The target was a Grx4 family monothiol glutaredoxin from a Marinimicrobia bacterium.

Target sequence: MVFIKGTKEMPMCGFSATVVNILNMYNLDYEFTNVLEDPNIRLKLSEFSNWPTIPQLFHNGELIGGCDITVELHNSGELKKIFEQ

Starting nanobody, numbered sequentially along the chain: QVKLQESGGGLVQPGESLTLSCAVSVRVSDIDLMGWYRQAPGKQREMVASINRGDLTFYLDSVKGRFTVSRDNTKNTVKLQMNSLKPEDTAIYYCNAATREYLDDYDYWGQGTQVTVSS

Predicted structure:
Amino acid sequence: MVFIKGTKEMPMCGFSATVVNILNMYNLDYEFTNVLEDPNIRLKLSEFSNWPTIPQLFHNGELIGGCDITVELHNSGELKKIFEQ
Amino acid sequence: QVKLQESGGGLVQPGESLTLSCAVSVRVSDIDLMGWYRQAPGKQREMVASINRGDLTFYLDSVKGRFTVSRDNTKNTVKLQMNSLKPEDTAIYYCNAATREYLDDYDYWGQGTQVTVSS
């Protein structure tokens, strides 16, 4: 699950766009939530995750990170290993 | 407001190089994420490369190894070095700046510069 601004087809910010482009490289059938549809989604998400910004990438119910962490994990090859678990 | 101005586009032969530059109206070190996007006629805009405040970079798979994004905090510019250009790289290239302020983020766009790689 990834929480983004916009959709997988039309990300609405550069941070969300970066994460979506990374995830698309892995040929994953991942779920997304557009936090712009309901402001309460963002508030509840940030309380749950203790992470203040969008995007937020989750795997198996755990926060992987936002944009910068996702890029770091992708570039190091660690993101591929995480998705194989 | 952040204003962006692209330059360096043009017509080149396959295998040649171009350097795109993006002039930024604020200190580029104050911008959280700089990106280069491109749009070919009849296609959706796609992110080509990005660089964050800490020089962490991302590249589209089809340009990885050929394109290099960099920023120059002294000249207040972001550059895209494009090597080994192919006809499929033909597009309008846009500079993007994404900033965060507290819980909000903002995106700013340049007007674009045309890159044409002849066949």
């Amino acid at each position: 699950m990834v929480f983004i601004k916009g959709t997988k087809e039309m990300p609405m910010c550069g941070f969300s766009a970066t994460v979506v482009n990374i995830l698309n490289m892995y040929n994953l059938d991942y779920e997304f939530t557009n936090v712009l549809e309901d402001p309460n989604i963002r508030l509840k998400l940030s309380e749950f995750s203790n992470w203040p910004t969008i995007p937020q990438l989750f795997h198996n119910g755990e926060l992987i990170g936002g944009c910068d962490i996702t890029v770091e994990l992708h570039n190091s090859g660690e993101l591929k290993k995480i998705f194989e678990q | 407001q952040v204003k962006l101005q692209e330059s360096g586009g043009g017509l080149v032969q396959p295998g040649e190089s171009l350097t795109l530059s993006c002039a930024v109206s604020v200190r580029v070190s104050d911008i959280d994420l700089m990106g280069w996007y491109r749009q070919a006629p009849g296609k959706q805009r796609e992110m080509v490369a990005s660089i964050n405040r800490g020089d962490l970079t991302f590249y589209l798979d089809s340009v990885k190894g050929r394109f290099t994004v960099s920023r120059d905090n002294t000249k207040n510019t972001v550059k895209l070095q494009m090597n080994s250009l192919k006809p499929e790289d033909t597009a309008i290239y846009y500079c993007n700046a994404a900033t965060r302020e507290y819980l909000d983020d903002y995106d700013y766009w340049g007007q674009g510069t045309q890159v044409t790689v002849s066949s």

All structures and binding effects described here were predicted by computation, and none was measured in an experiment.

## Trial 1: F58M+T99L

The binder's F58, in CDR2, lay against the target's helical residues T18, N21, I22 and M25, while T99 in CDR3 only grazed target F15. With F58M+T99L, predicted affinity rose over the starting design, and this variant became the incumbent.

M58 kept the old contacts and also reached target V71, whereas L99 remained peripheral. A flexible methionine may have fitted this largely nonpolar patch better than a rigid ring, although neither substitution was tested alone.

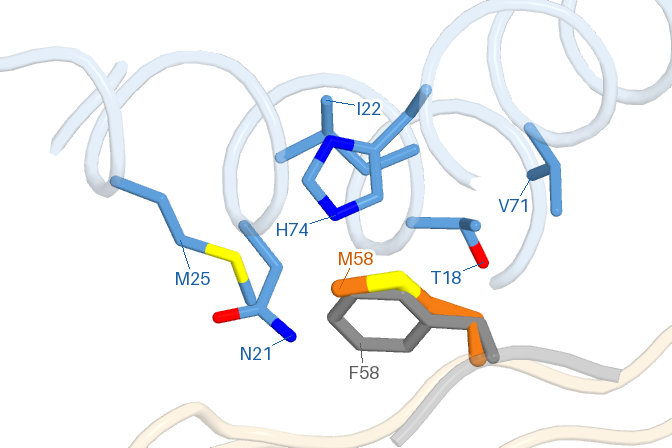
F58M beside target T18, N21, I22, M25 and V71, with the old side chain gray, the new one orange and target residues blue. Here and below, any dashes link polar atoms that lie close in one sampled model; the text goes by what most predictions agree on, which may be fewer bonds.

## Trial 2: N52K+L56R

In CDR2, N52 hydrogen-bonded to target D68, and L56 rested on target D68, V71 and E72. The N52K+L56R form was predicted to perform far worse than the incumbent.

No reliable binding geometry emerged. Positive charges might seem natural partners for D68 and E72, but these long side chains may have cost a hydrogen bond and nonpolar packing without reaching either acid.

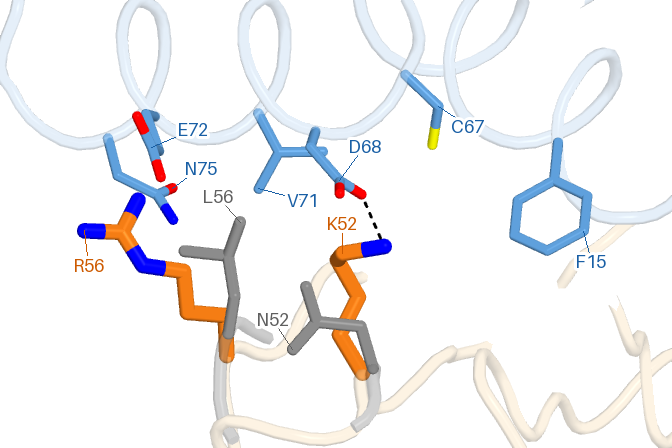
N52K+L56R near target D68, V71, E72 and N75.

## Trial 3: M58F+L103P

The binder's M58 covered the target patch around I22, while L103 in CDR3 touched target P52 and made a backbone hydrogen bond with target R42. Predicted binding worsened with M58F+L103P.

The new contacts could not be established. Phenylalanine had been accommodated at position 58 in the starting design, so suspicion fell partly on proline, which restricts the backbone and lacks an amide hydrogen. Losing methionine may also have contributed.

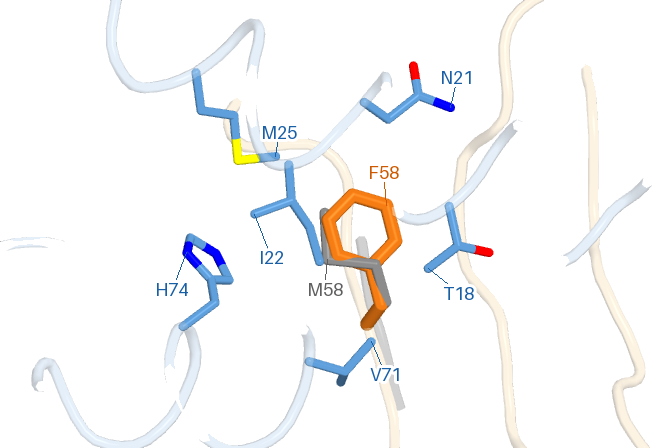
M58F beside target T18, N21, I22, M25 and V71.

## Trial 4: T57S+D105L

The binder's T57 made a backbone hydrogen bond with target N75, and D105 formed a salt bridge with target K5 while touching C13 and F15. T57S+D105L was expected to weaken the complex greatly.

The binder could not be placed with confidence. Serine can in principle preserve a backbone bond, so the likelier cost was putting leucine, which has no polar side-chain group, beside the charged K5.

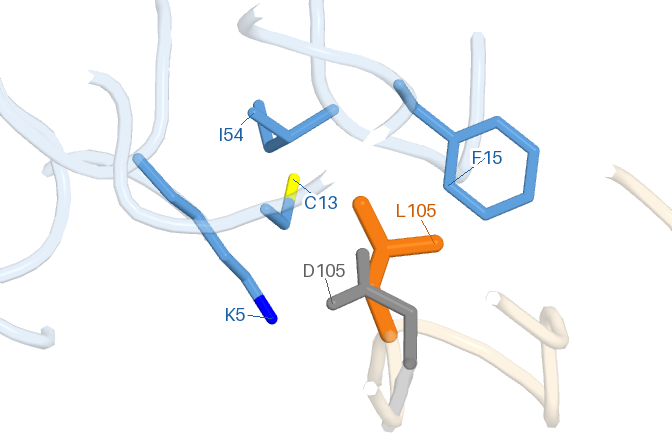
D105L among target K5, C13, F15 and I54.

## Trial 5: L33V+D107E

L33 in CDR1 sat against target G14 and F15, while D107 in CDR3 touched target C13 and hydrogen-bonded to the G14 backbone. The L33V+D107E variant's modelled engagement with the target faded sharply.

Its bound arrangement was uncertain. Both substitutions preserved chemical character but changed length, suggesting that reach mattered at one or both positions.

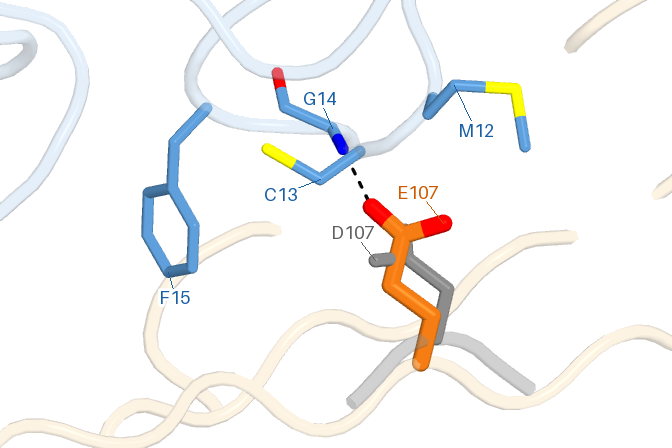
D107E beside target M12, C13, G14 and F15.

## Trial 6: L56F+D104I

The binder's L56 lay on the target helix around V71, and D104 only brushed target R42. When the binder was modified through L56F+D104I, its predicted affinity fell steeply.

There were no dependable contacts to inspect. The ring may have been too bulky for position 56, and isoleucine removed a negative charge near the target's arginine.

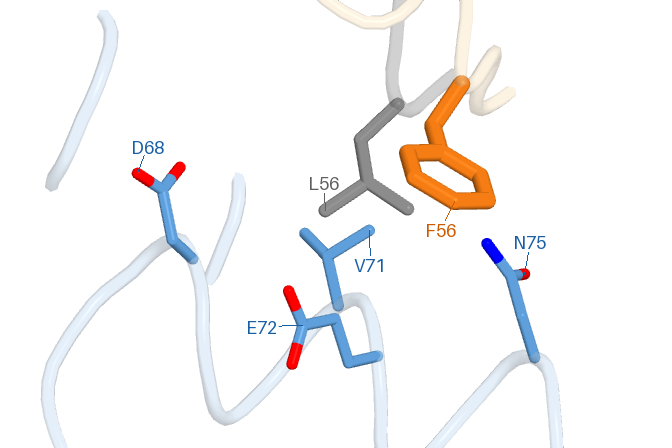
L56F against target D68, V71, E72 and N75.

## Trial 7: L33F+R100N

The binder's L33 touched target G14 and F15, while R100 in CDR3 lay along target F15 and T53 and hydrogen-bonded to the I54 backbone. The L33F+R100N form performed worse than the incumbent in the predictions.

Its placement remained unresolved. Asparagine was plausibly too short to replace arginine's contacts, and phenylalanine may have crowded target F15.

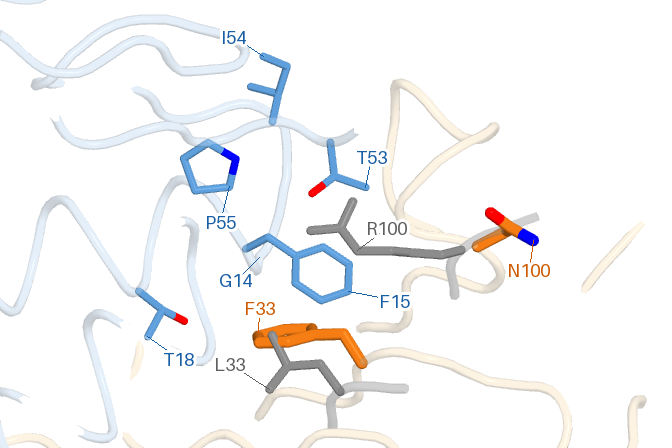
L33F+R100N near target G14, F15, T53 and I54.

## Trial 8: A98W+D105Q

The binder's small A98 touched target F15, as did D105, which also paired with target K5. Computed binding worsened greatly with A98W+D105Q.

No trustworthy complex was obtained. Tryptophan probably needed more room than a methyl group had occupied, while glutamine, though polar, may have been too long for the site beside K5.

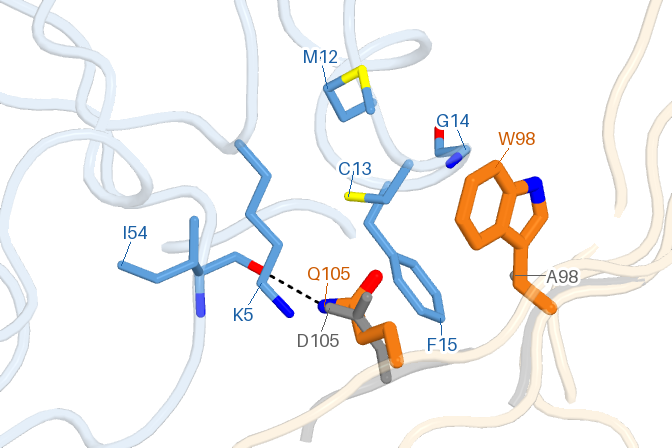
A98W+D105Q around target K5, C13, G14 and F15.

## Trial 9: R100W+D105V

The binder's R100 spanned target F15, T53 and the I54 backbone, and D105 held the salt bridge to target K5. R100W+D105V was expected to leave the complex much weaker.

The geometry was too uncertain to show why. Valine's side chain could offer K5 no hydrogen bond, and tryptophan's broad ring may have fitted poorly where the slender arginine had been.

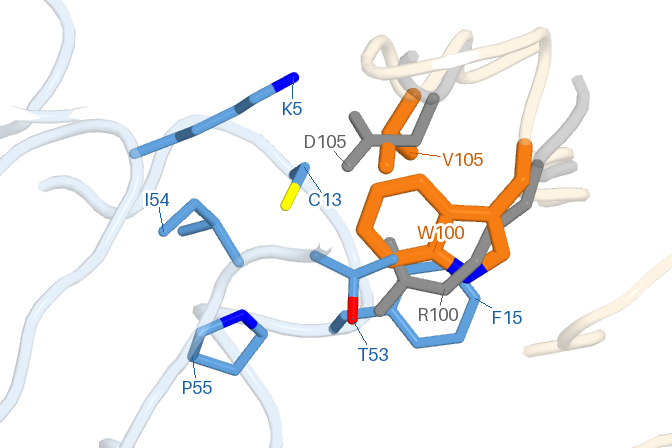
R100W+D105V near target K5, F15, T53 and I54.

## Trial 10: N52L+L56I

The binder's N52 hydrogen-bonded to target D68, beside the contacts of L56 with target D68, V71 and E72. The N52L+L56I variant's predicted engagement faded.

L52 touched D68 and V71 without the hydrogen bond, and I56 retained only V71. Elsewhere, binder T57 lost its bond to target N75, M58 lost target T18, and framework D61 lost target M25. This spread of losses suggested that the CDR2 side of the interface had shifted.

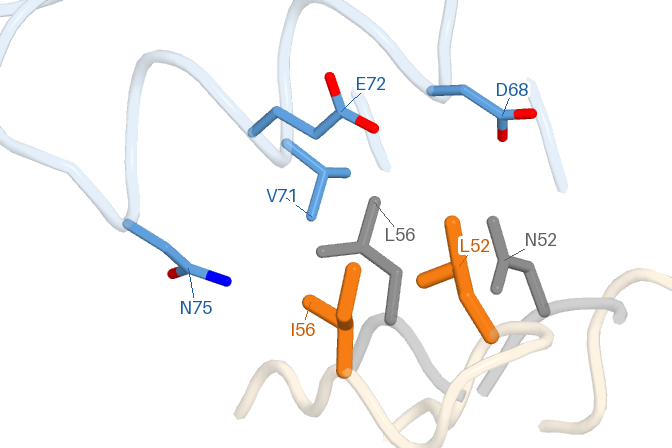
N52L+L56I beside target D68, V71, E72 and N75.

## Trial 11: L56F+A98F

The binder's L56 met the target helix around V71, and A98 met target F15. With L56F+A98F, predicted affinity dropped far below that of the incumbent, still the design from trial 1.

No convincing binding mode appeared. Crowding was a reasonable inference, since aromatic residues at these positions had also accompanied large losses in trials 6 and 8.

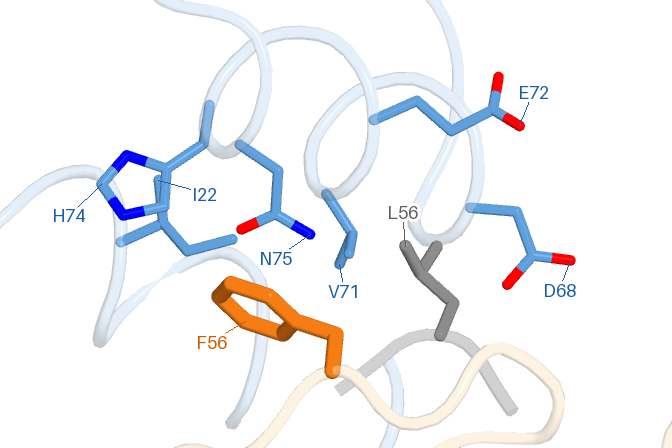
L56F near target I22, D68, V71, E72 and N75.

## Trial 12: Y59L+R100Y

Y59 in CDR2 only skimmed target N21 and M25, whereas binder R100 engaged target F15, T53 and the I54 backbone. The Y59L+R100Y form was predicted to perform better than the incumbent and replaced it.

Y100 preserved arginine's contacts, including the hydrogen bond, and L59 stayed marginal. Elsewhere, binder M47 gained contact with target G14, S50 hydrogen-bonded to target T18, and D104 formed a salt bridge with target R42, although L56 lost target D68. Tyrosine combines a packing ring with a polar tip and may have helped the binder settle differently, but its effect could not be separated from that of Y59L.

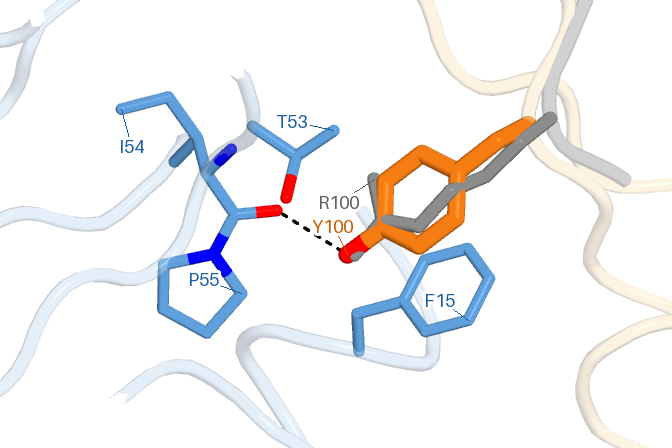
R100Y beside target F15, T53, I54 and P55.

## Trial 13: A98G+Y100W

The binder's A98 and Y100 both touched target F15, with Y100 also reaching T53 and the I54 backbone. Modelled binding worsened markedly with A98G+Y100W.

The resulting contacts were unclear. Glycine removed a packing methyl group and may have loosened the loop. Tryptophan lacked tyrosine's hydroxyl, and its appearance in another large loss hinted that an aromatic ring was not sufficient.

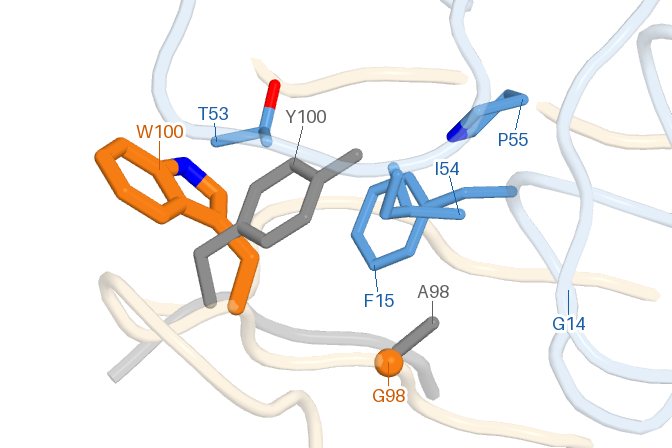
A98G+Y100W near target G14, F15, T53 and I54.

## Trial 14: L103A+D105S

The binder's L103 contacted target R42 and P52, while D105 lay against target C13 and F15 and paired with K5. L103A+D105S was expected to strengthen the complex, and both substitutions entered the incumbent.

A103 kept the backbone bond with R42 and the contact with P52, so leucine's bulk appeared dispensable. S105 hydrogen-bonded to K5 and still touched F15, while binder M47 gained a backbone hydrogen bond with target N21. The salt bridge was therefore not essential. A short polar partner for K5 would fit both this result and the losses involving leucine, valine and the longer glutamine, although each came with another substitution.

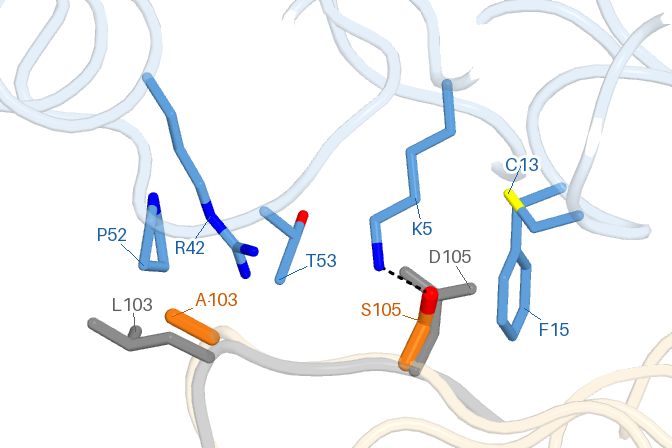
L103A+D105S among target K5, C13, F15, R42 and P52.

## Trial 15: L33N+M58N

The binder's L33 covered target G14 and F15, and M58 covered target T18, N21, I22 and M25. The L33N+M58N variant's predicted engagement fell away sharply.

N33 retained only F15, N58 retained only I22, and binder S50 lost its hydrogen bond to T18. Asparagine probably covered these surfaces poorly, and burying an amide is costly unless new hydrogen bonds replace those it made with water.

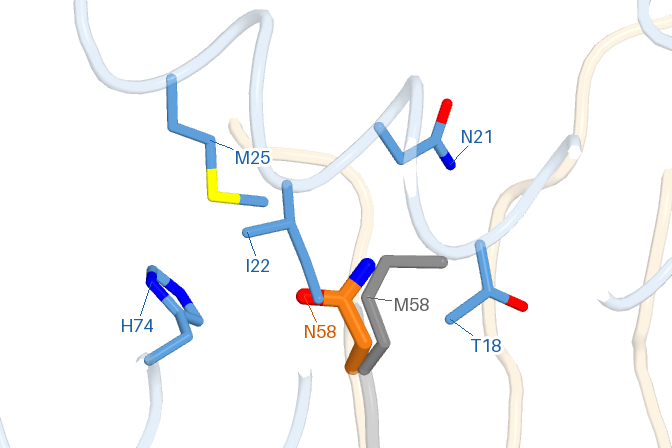
M58N beside target T18, N21, I22 and M25.

## Trial 16: Y100L+A103Y

The binder's Y100 contacted target F15, T53 and I54, while A103 contacted target R42 and P52. Modifying the binder through Y100L+A103Y lowered its computed affinity greatly.

L100 kept F15 but lost T53 and the hydrogen bond to I54. Y103 made the same contacts as alanine despite its size. The losses pointed to position 100 as the likelier cause, without excluding a penalty for bulk at 103.

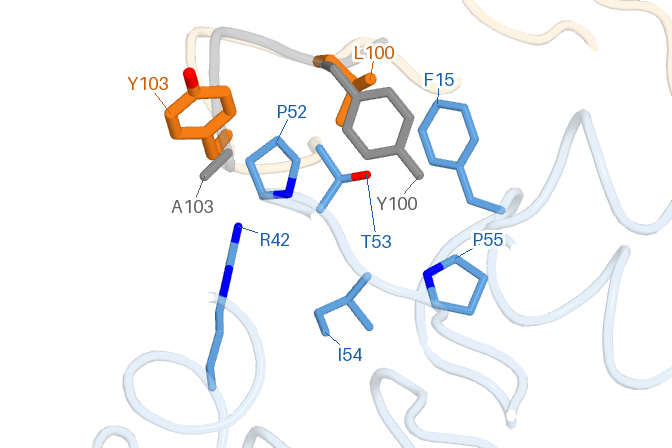
Y100L+A103Y near target F15, R42, P52, T53 and I54.

## Trial 17: D32K+L99F

D32 in CDR1 rested on target F15, which binder L99 scarcely reached. The D32K+L99F form was predicted to perform worse than the incumbent.

K32 kept F15 and added a salt bridge with target D68, while F99 remained peripheral. These contacts did not explain the decline, and they showed that an added salt bridge was no guarantee of a better prediction.

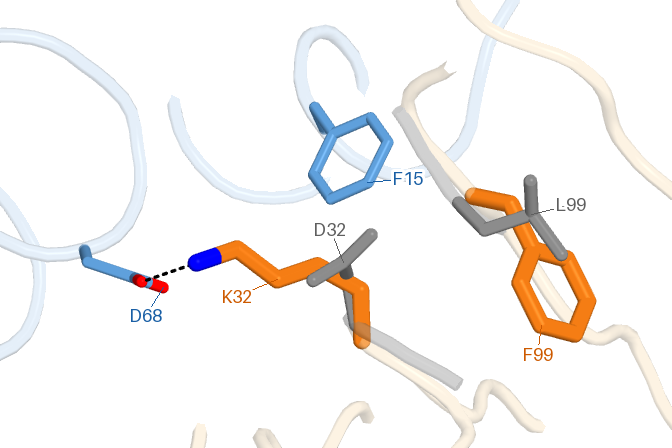
D32K+L99F beside target F15 and D68.

## The best design and what the target wanted

The best design came from trial 14 and carried F58M+Y59L+T99L+R100Y+L103A+D105S. It was predicted to bind far better than the starting nanobody, with moderate confidence in the modelled interface.

Final sequence: QVKLQESGGGLVQPGESLTLSCAVSVRVSDIDLMGWYRQAPGKQREMVASINRGDLTMLLDSVKGRFTVSRDNTKNTVKLQMNSLKPEDTAIYYCNAALYEYADSYDYWGQGTQVTVSS

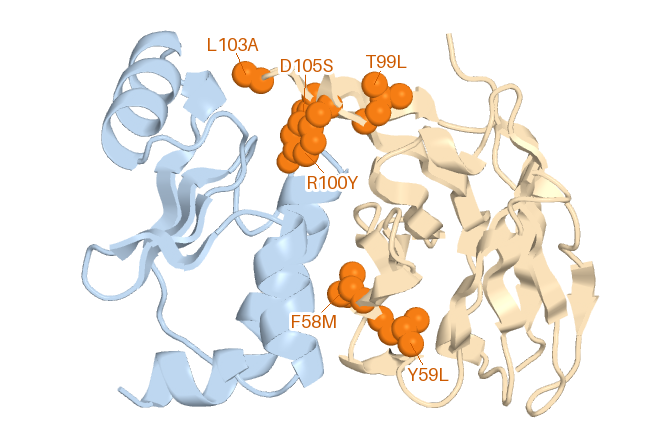
The whole final complex, with the target pale blue, the binder pale orange and side chains that differ from the start as orange spheres.

The predictions favored a close fit around target F15, supplied by binder D32, L33, A98, Y100 and S105, with D107 bonding to the neighboring G14 backbone. The preferred side chains were a medium-sized hydrophobe at 33, a small one at 98, a ring with a hydrogen-bonding tip at 100, and a short polar partner for target K5 at 105. Alanine sufficed at 103, beside an acidic D104 facing target R42.

Along the target's helices, the predictions favored flexible, nonpolar methionine at binder position 58, leucine at 56, and polar S50 and N52 for target T18 and D68, supported by framework M47 and D61.

They disfavored variants with large rings at 56 or 98, asparagine at 33 and 58, nonpolar residues at 52 or 105, tryptophan or short side chains at 100, or new positive charges near target D68. Because every trial paired its substitutions, these preferences at single positions remained inferences.